User: A methionine flanked by prolines and a threonine marks a loop of human Protein C10, my target, and I have a 63-residue minibinder to go with it.

Target: ASASTQPAALSAEQAKVVLAEVIQAFSAPENAVRMDEARDNACNDMGKMLQFVLPVATQIQQEVIKAYGFSCDGEGVLKFARLVKSYEAQDPEIASLSGKLKALFLPPMTLPPHGPAAGGSVAAS

Starting binder: QREREREILLRFLRQILRFLRRMPPHERRRYRIPIRIILIYFGDEADEEIQRLAAEIRAVIDQ

Here is the predicted structure of the unmutated complex.
């Protein structure tokens, strides 16, 4: 699919759409398998997480954002990351979605409890 | 809460720096993009220590 011709000037609403699609891509069965295999290979080790998990997470982002005019390489992902960062302070939904992405790049024990009280969001029943 | 997140982030960045220093420079290229993404997400903090670690990490991956 052809990408938008103006990736550097995405509005907050457009950035939110792209970010949501990136998050959804991580939930797709094929990508969830890729991430699960990477995490299994990492064995909760920081060095192996960087070696196996982060490259996969980056590739999944690349595959999504290229449809929106970002280059299909690391520079595109870096530009997308900066764009999202610029909107986090002014859009709570962007901040929430961004937090989910950041958790994929951090050690597995920390989830950012952004926004509302953290005690109510992840209680497993 | 912010102080706890700061401590976790500092530990994370220090572990990244150690990991990169233990490998040959040509193998560091594979991590350049993911680490630069991390630095954008987390190295843009006003905290002086975080910025200093981010700069060290950036210097190492750009060798």
């Amino acid at each position: 699919a052809s990408a938008s011709t103006q990736p550097a000037a995405l509005s907050a609403e457009q950035a939110k759409v792209v970010l949501a699609e990136v998050i959804q891509a991580f939930s797709a069965p094929e990508n969830a398998v890729r991430m699960d295999e990477a995490r299994d290979n990492a064995c909760n080790d920081m060095g192996k997480m960087l070696q196996f998990v982060l490259p996969v997470a980056t590739q999944i982002q690349q595959e999504v954002i290229k449809a929106y005019g970002f280059s299909c390489d690391g520079e595109g992902v870096l530009k997308f990351a900066r764009l999202v960062k610029s909107y986090e302070a002014q859009d709570p939904e962007i901040a929430s979605l961004s937090g989910k992405l950041k958790a994929l790049f951090l050690p597995p024990m920390t989830l950012p409890p952004h926004g509302p009280a953290a005690g109510g969001s992840v209680a497993a029943s | 809460q912010r102080e706890r997140e700061r401590e976790i982030l500092l530990r994370f960045l220090r572990q990244i720096l150690r990991f990169l220093r233990r490998m040959p420079p040509h193998e560091r290229r594979r991590y350049r993009i993911p680490i630069r993404i991390i630095l954008i997400y987390f190295g843009d903090e006003a905290d002086e220590e975080i910025q200093r670690l981010a700069a060290e990490i950036r210097a190492v991956i750009d060798q």

How do the two meet?

Expert: All structures and outcomes here are computed predictions, and none comes from an experiment. On the binder's first helix, F12, Q15, I16 and F19 cover target M46, G47 and L50, with F12 also reaching target loop residues L106 and P107. The second helix, from Y31 to Y41, lies across a largely nonpolar target surface that includes L54, V77, L78, A81 and F105. Each design is made from, and compared with, the best so far, called the template.

User: Does I38Y impair binding to the target?

Expert: No, predicted binding is left intact. On the second helix, isoleucine touches target L54, whereas the longer tyrosine reaches target L106. Binder F42 gains target F105, while binder F12 loses target P107. This looks like an even trade of nonpolar contacts, and the template stays.

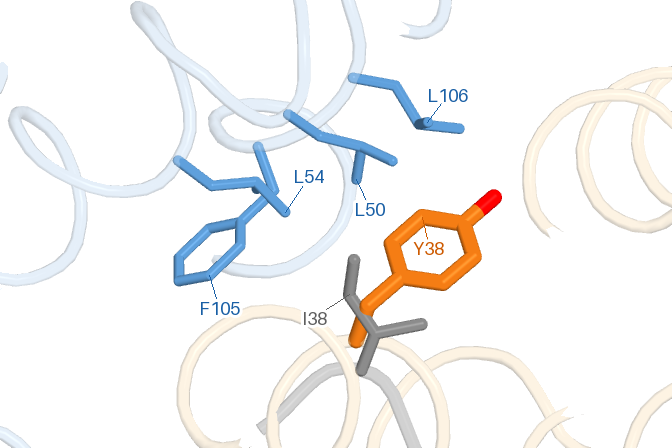
I38Y near target L50, L54, F105 and L106, with the old side chain gray, the new one orange and target residues blue. These views use one predicted model apiece and draw its polar contacts as dashes; a bond that most other predictions lack is treated as absent in the text.

User: Should F12V, F19Y and I37F go into the affinity-maturation round?

Expert: They are optional, as predicted binding seems unaffected. Valine at 12 gives up target M46, L106 and P107 for M109. Tyrosine at 19 adds hydrogen bonds to target Q51 and the G47 backbone. Phenylalanine at 37 leaves target T58 and reaches A81 and L101. Gains may offset losses, but the effects cannot be separated, and none is kept.

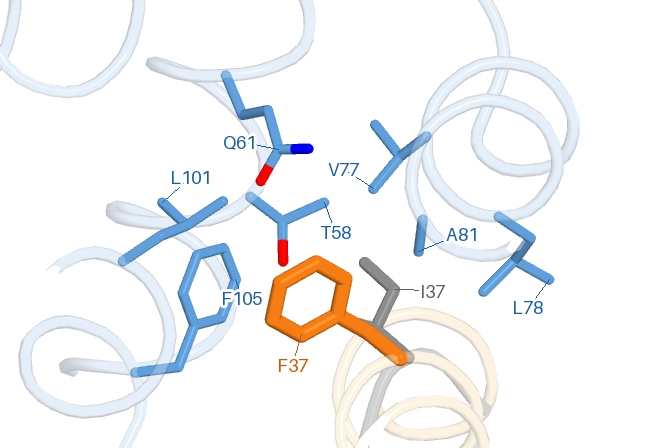
I37F among target T58, V77, A81, L101 and F105.

User: If I40V goes into the binder, is the complex more or less stable?

Expert: It is predicted to be about equally stable. The shorter second-helix side chain keeps target A81 and R82 and exchanges L78 for K85. This position apparently tolerates trimming, but the template is unchanged.

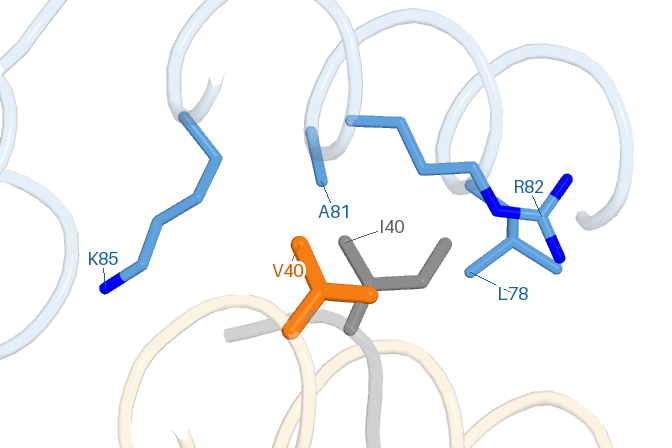
I40V beside target L78, A81, R82 and K85.

User: Is F42L an upgrade?

Expert: Yes, a predicted upgrade. In the loop after the second helix, phenylalanine touches target K102 and L106, while leucine keeps only L106. On the first helix, binder I8 gains target P107 and binder L9 gains target M109. The local contacts alone do not explain the benefit, though a compact, branched side chain may let the binder settle better against the target loop. F42L enters the template.

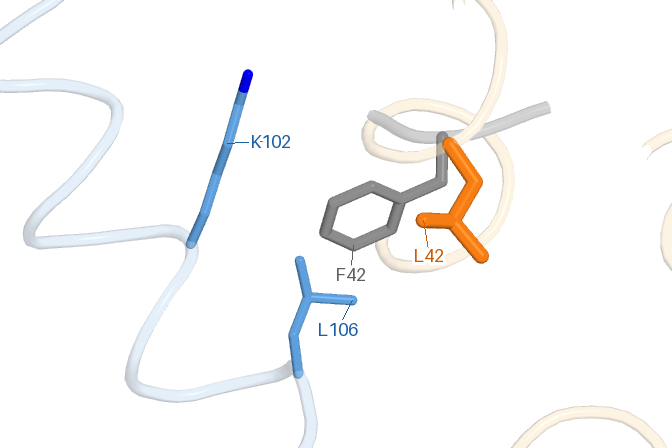
F42L beside target K102 and L106.

User: Tell me whether the F12M, Y31V and I38A design gains or loses affinity.

Expert: It loses a little predicted affinity. Methionine at 12 keeps target M46 but moves from L106 and P107 to P108 and M109. Valine at 31 hardly reaches target L50 and Q51, where tyrosine rests. Alanine at 38 keeps target F105 and adds L106. Lost aromatic surface could matter, but no single mutation can be blamed, and the template stays.

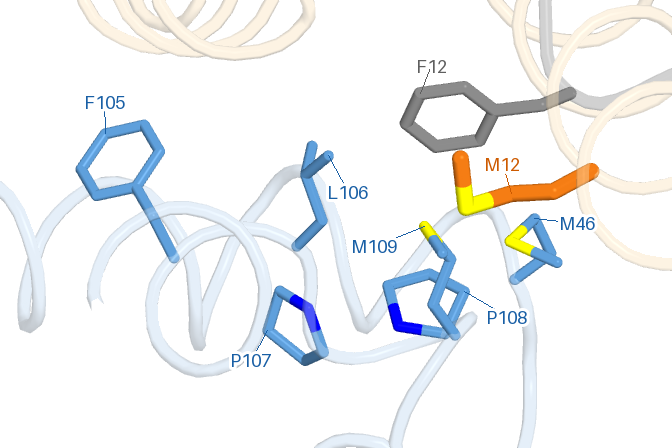
F12M with target M46 and the loop from F105 to M109.

User: Does F12I impair binding?

Expert: Yes, predicted binding is impaired. Phenylalanine spans target M46, L106 and P107. Isoleucine keeps M46 and finds target T110 but releases the others, and binder I8 and L9 lose their respective contacts with target P107 and M109. The ring plausibly bridges the target's helix and loop, in which case the accompanying mutations may mask the cost of F12V in the earlier design. F12 stays.

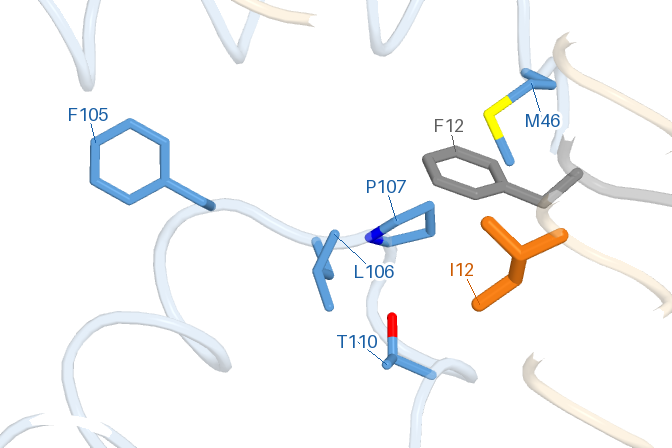
F12I near target M46, L106, P107 and T110.

User: Should L42M go into the maturation round?

Expert: No, it seems to undermine predicted binding slightly. Leucine sits against target L106, which methionine only grazes, and binder F12 loses L106 too. Binder Y41 gains a hydrogen bond to target Q61, apparently without making up the difference. Flexible methionine may support this corner less well, so L42 remains.

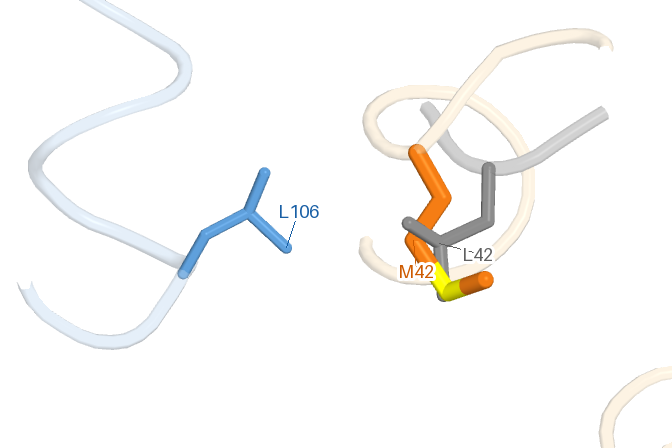
L42M beside target L106.

User: With I8Y, F12V and Y41E, would the complex be more or less stable?

Expert: Less stable, by prediction. Tyrosine at 8 spreads along the target loop and hydrogen-bonds to the P107 backbone, but valine at 12 retains only target M46. Glutamate at 41 loses the ring's contact with target F105 and, despite hydrogen bonds to target S98 and K102, sits near the similarly charged target E88. Repulsion and lost aromatic packing are both plausible causes. None of these mutations is kept.

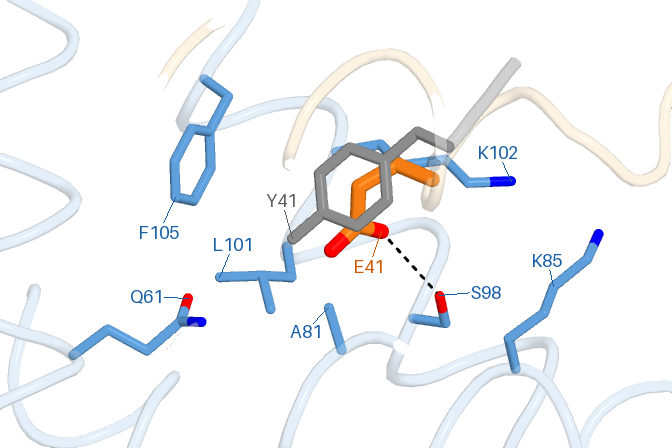
Y41E among target Q61, S98, K102 and F105.

User: Is E5L an upgrade?

Expert: No, a slight predicted downgrade. Early in the first helix, glutamate only brushes target M109, and leucine makes fuller contact. However, binder L42 loses target L106, and binder D44 loses its salt bridge to target K85. The local gain may be outweighed by these distant losses, and the template stays.

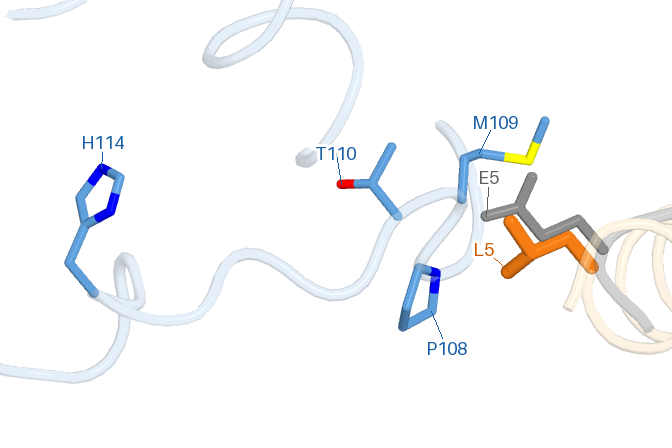
E5L near target P108, M109, T110 and H114.

User: Tell me whether E5Q, P34Y and I40Y together gain or lose affinity.

Expert: Neither, as computed affinity is about unchanged. Glutamine at 5 hydrogen-bonds to the backbone of target M109 and T110. On the second helix, tyrosine at 34 adds target T58 to proline's contacts with L54 and P55, and tyrosine at 40 adds target K85. Meanwhile binder I37 loses target T58 and binder I38 loses target F105. The added contacts bring no net benefit, and the mutations are dropped.

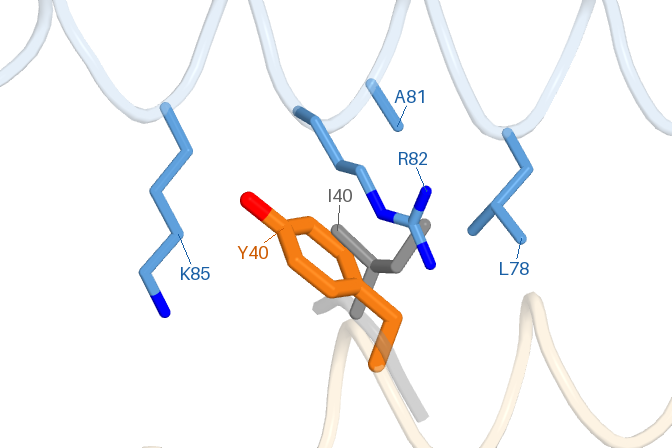
I40Y beside target L78, A81, R82 and K85.

User: Do P34H, I35V and I40T impair binding?

Expert: No, they slightly improve predicted binding. Histidine at 34 keeps target L54 and P55 and adds a hydrogen bond to T58. Valine at 35 meets target L50, which isoleucine scarcely reaches. Threonine at 40 releases target L78 but keeps A81 and R82. Modest polar side chains may suit the surroundings of target T58 and R82, though the credit belongs to the group. All three enter the template.

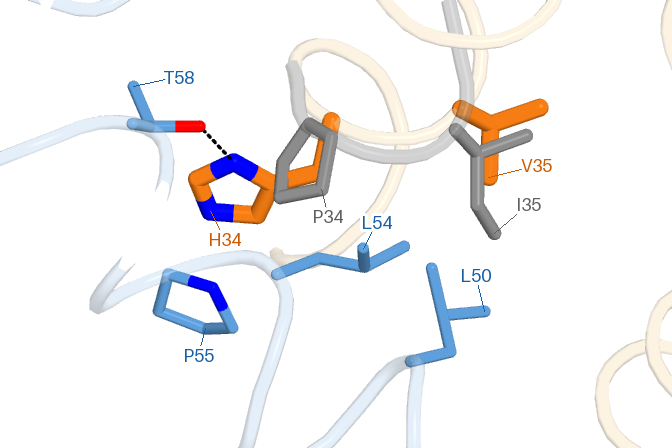
P34H and I35V with target L50, L54, P55 and T58.

User: Should Q1P, Q15R and F19Y go into the maturation round?

Expert: They are optional, since modelled binding seems unaffected. Position 1, at the binder's tip, has no lasting target contact either way. Arginine at 15 touches target M46 as glutamine does. Tyrosine at 19 adds target K48 and a hydrogen bond to Q51, while binder F12 loses target M46. Such a bond may gain little if it merely replaces one to water. The template stays.

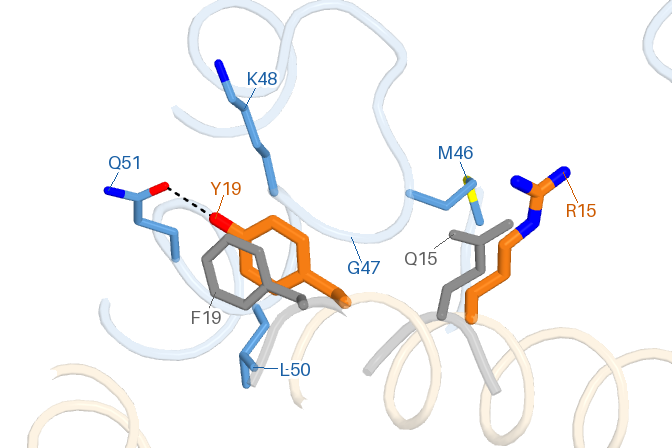
F19Y and Q15R near target M46, G47, K48, L50 and Q51.

User: If E5W goes in, is the complex more or less stable?

Expert: It is predicted to be more stable. Glutamate only skims target M109 and T110. Tryptophan lies against target P108, T110, L111 and P112 and hydrogen-bonds to the backbone of P108 and T110, while binder R2 gains target L111. Aromatic rings pack well against prolines, and broad packing combined with hydrogen bonding may be what leucine and glutamine cannot offer here. E5W enters the template.

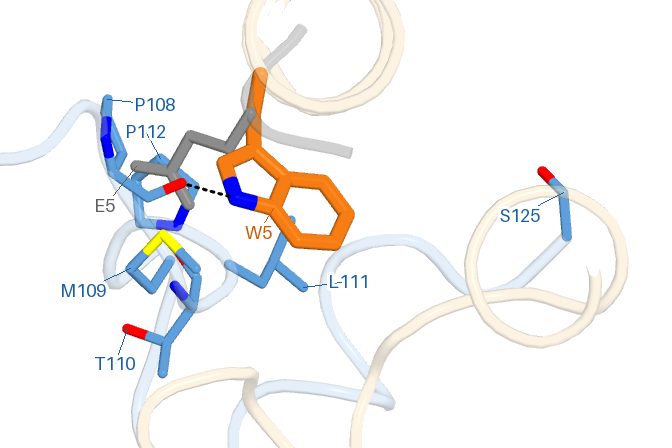
E5W along the target loop from P108 to P112.

User: Is Y31V an upgrade?

Expert: No, more of a sidegrade in the predictions. Valine keeps target Q51 but loses L50, and the binder shifts position. Binder L20 picks up target L50 and binder E27 hydrogen-bonds to target Q51, while binder W5 loses target P108 and L111. Other residues seem to cover for the missing ring. The template keeps Y31.

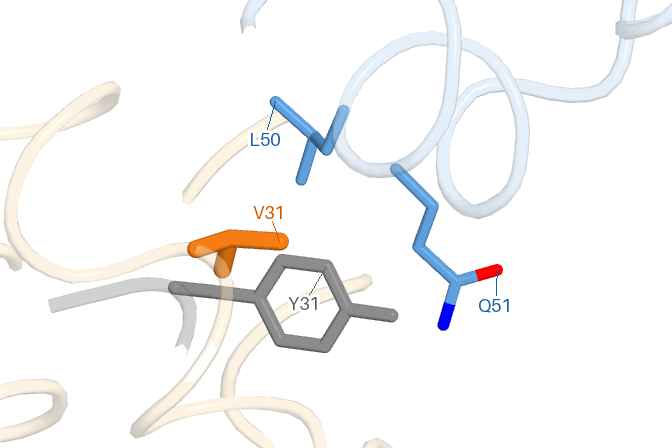
Y31V beside target L50 and Q51.

User: Tell me whether the W5E, H34D and I38A design gains or loses affinity.

Expert: It loses predicted affinity. Glutamate at 5 touches only target M109, giving up tryptophan's broad packing and backbone hydrogen bonds. Aspartate at 34 keeps target L54 and P55 and hydrogen-bonds to T58, and alanine at 38 keeps target L54 and adds F105. The binder also shifts, and its F12 leaves target M46. Given the effect of E5W alone, losing tryptophan probably contributes, though the other mutations may too. The template stays.

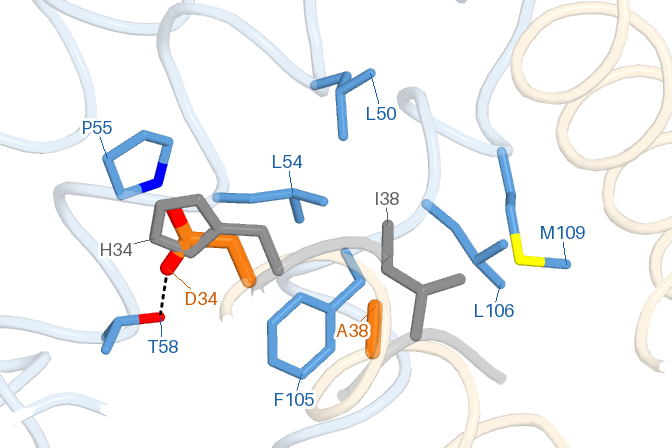
H34D and I38A among target L54, P55, T58 and F105.

User: Which design is best overall?

Expert: The one carrying E5W, P34H, I35V, I40T and F42L. It is predicted to bind far better than the starting binder, with moderate confidence in the modelled interface.

Final binder: QRERWREILLRFLRQILRFLRRMPPHERRRYRIHVRIILTYLGDEADEEIQRLAAEIRAVIDQ

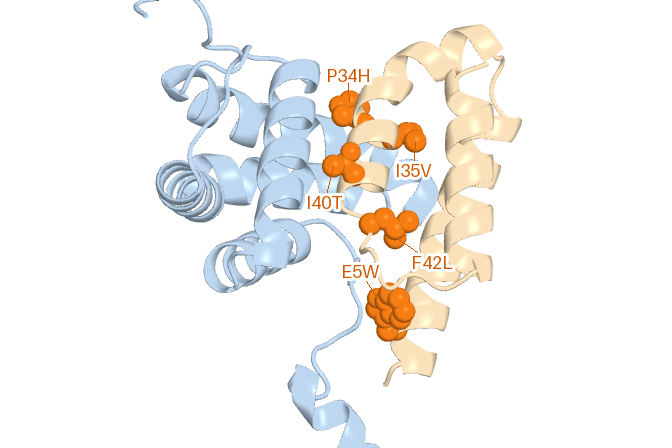
The whole final complex, with the target pale blue, the binder pale orange and side chains that differ from the start as orange spheres.

User: What does this target want from a binder?

Expert: The predictions favor aromatic side chains on the first helix facing the target's proline-rich loop: tryptophan at 5 for packing and backbone hydrogen bonds, and phenylalanine at 12 to span target M46 and L106. At binder position 42 they prefer leucine to phenylalanine or methionine.

The rest of the modelled interface is mostly nonpolar. Binder I16 and F19 cover target L50, binder I33 and I37 meet target L78, and binder Y41 lies against target K102 and F105. Histidine, valine and threonine at 34, 35 and 40 help slightly as a set, while 31, 38 and 40 each tolerate a change in size.

The predictions argue against isoleucine at 12, against leucine or glutamate at 5 and, less certainly, against an acid at 41 near target E88. They also give little reward for extra hydrogen bonds or bulk when packing is lost elsewhere.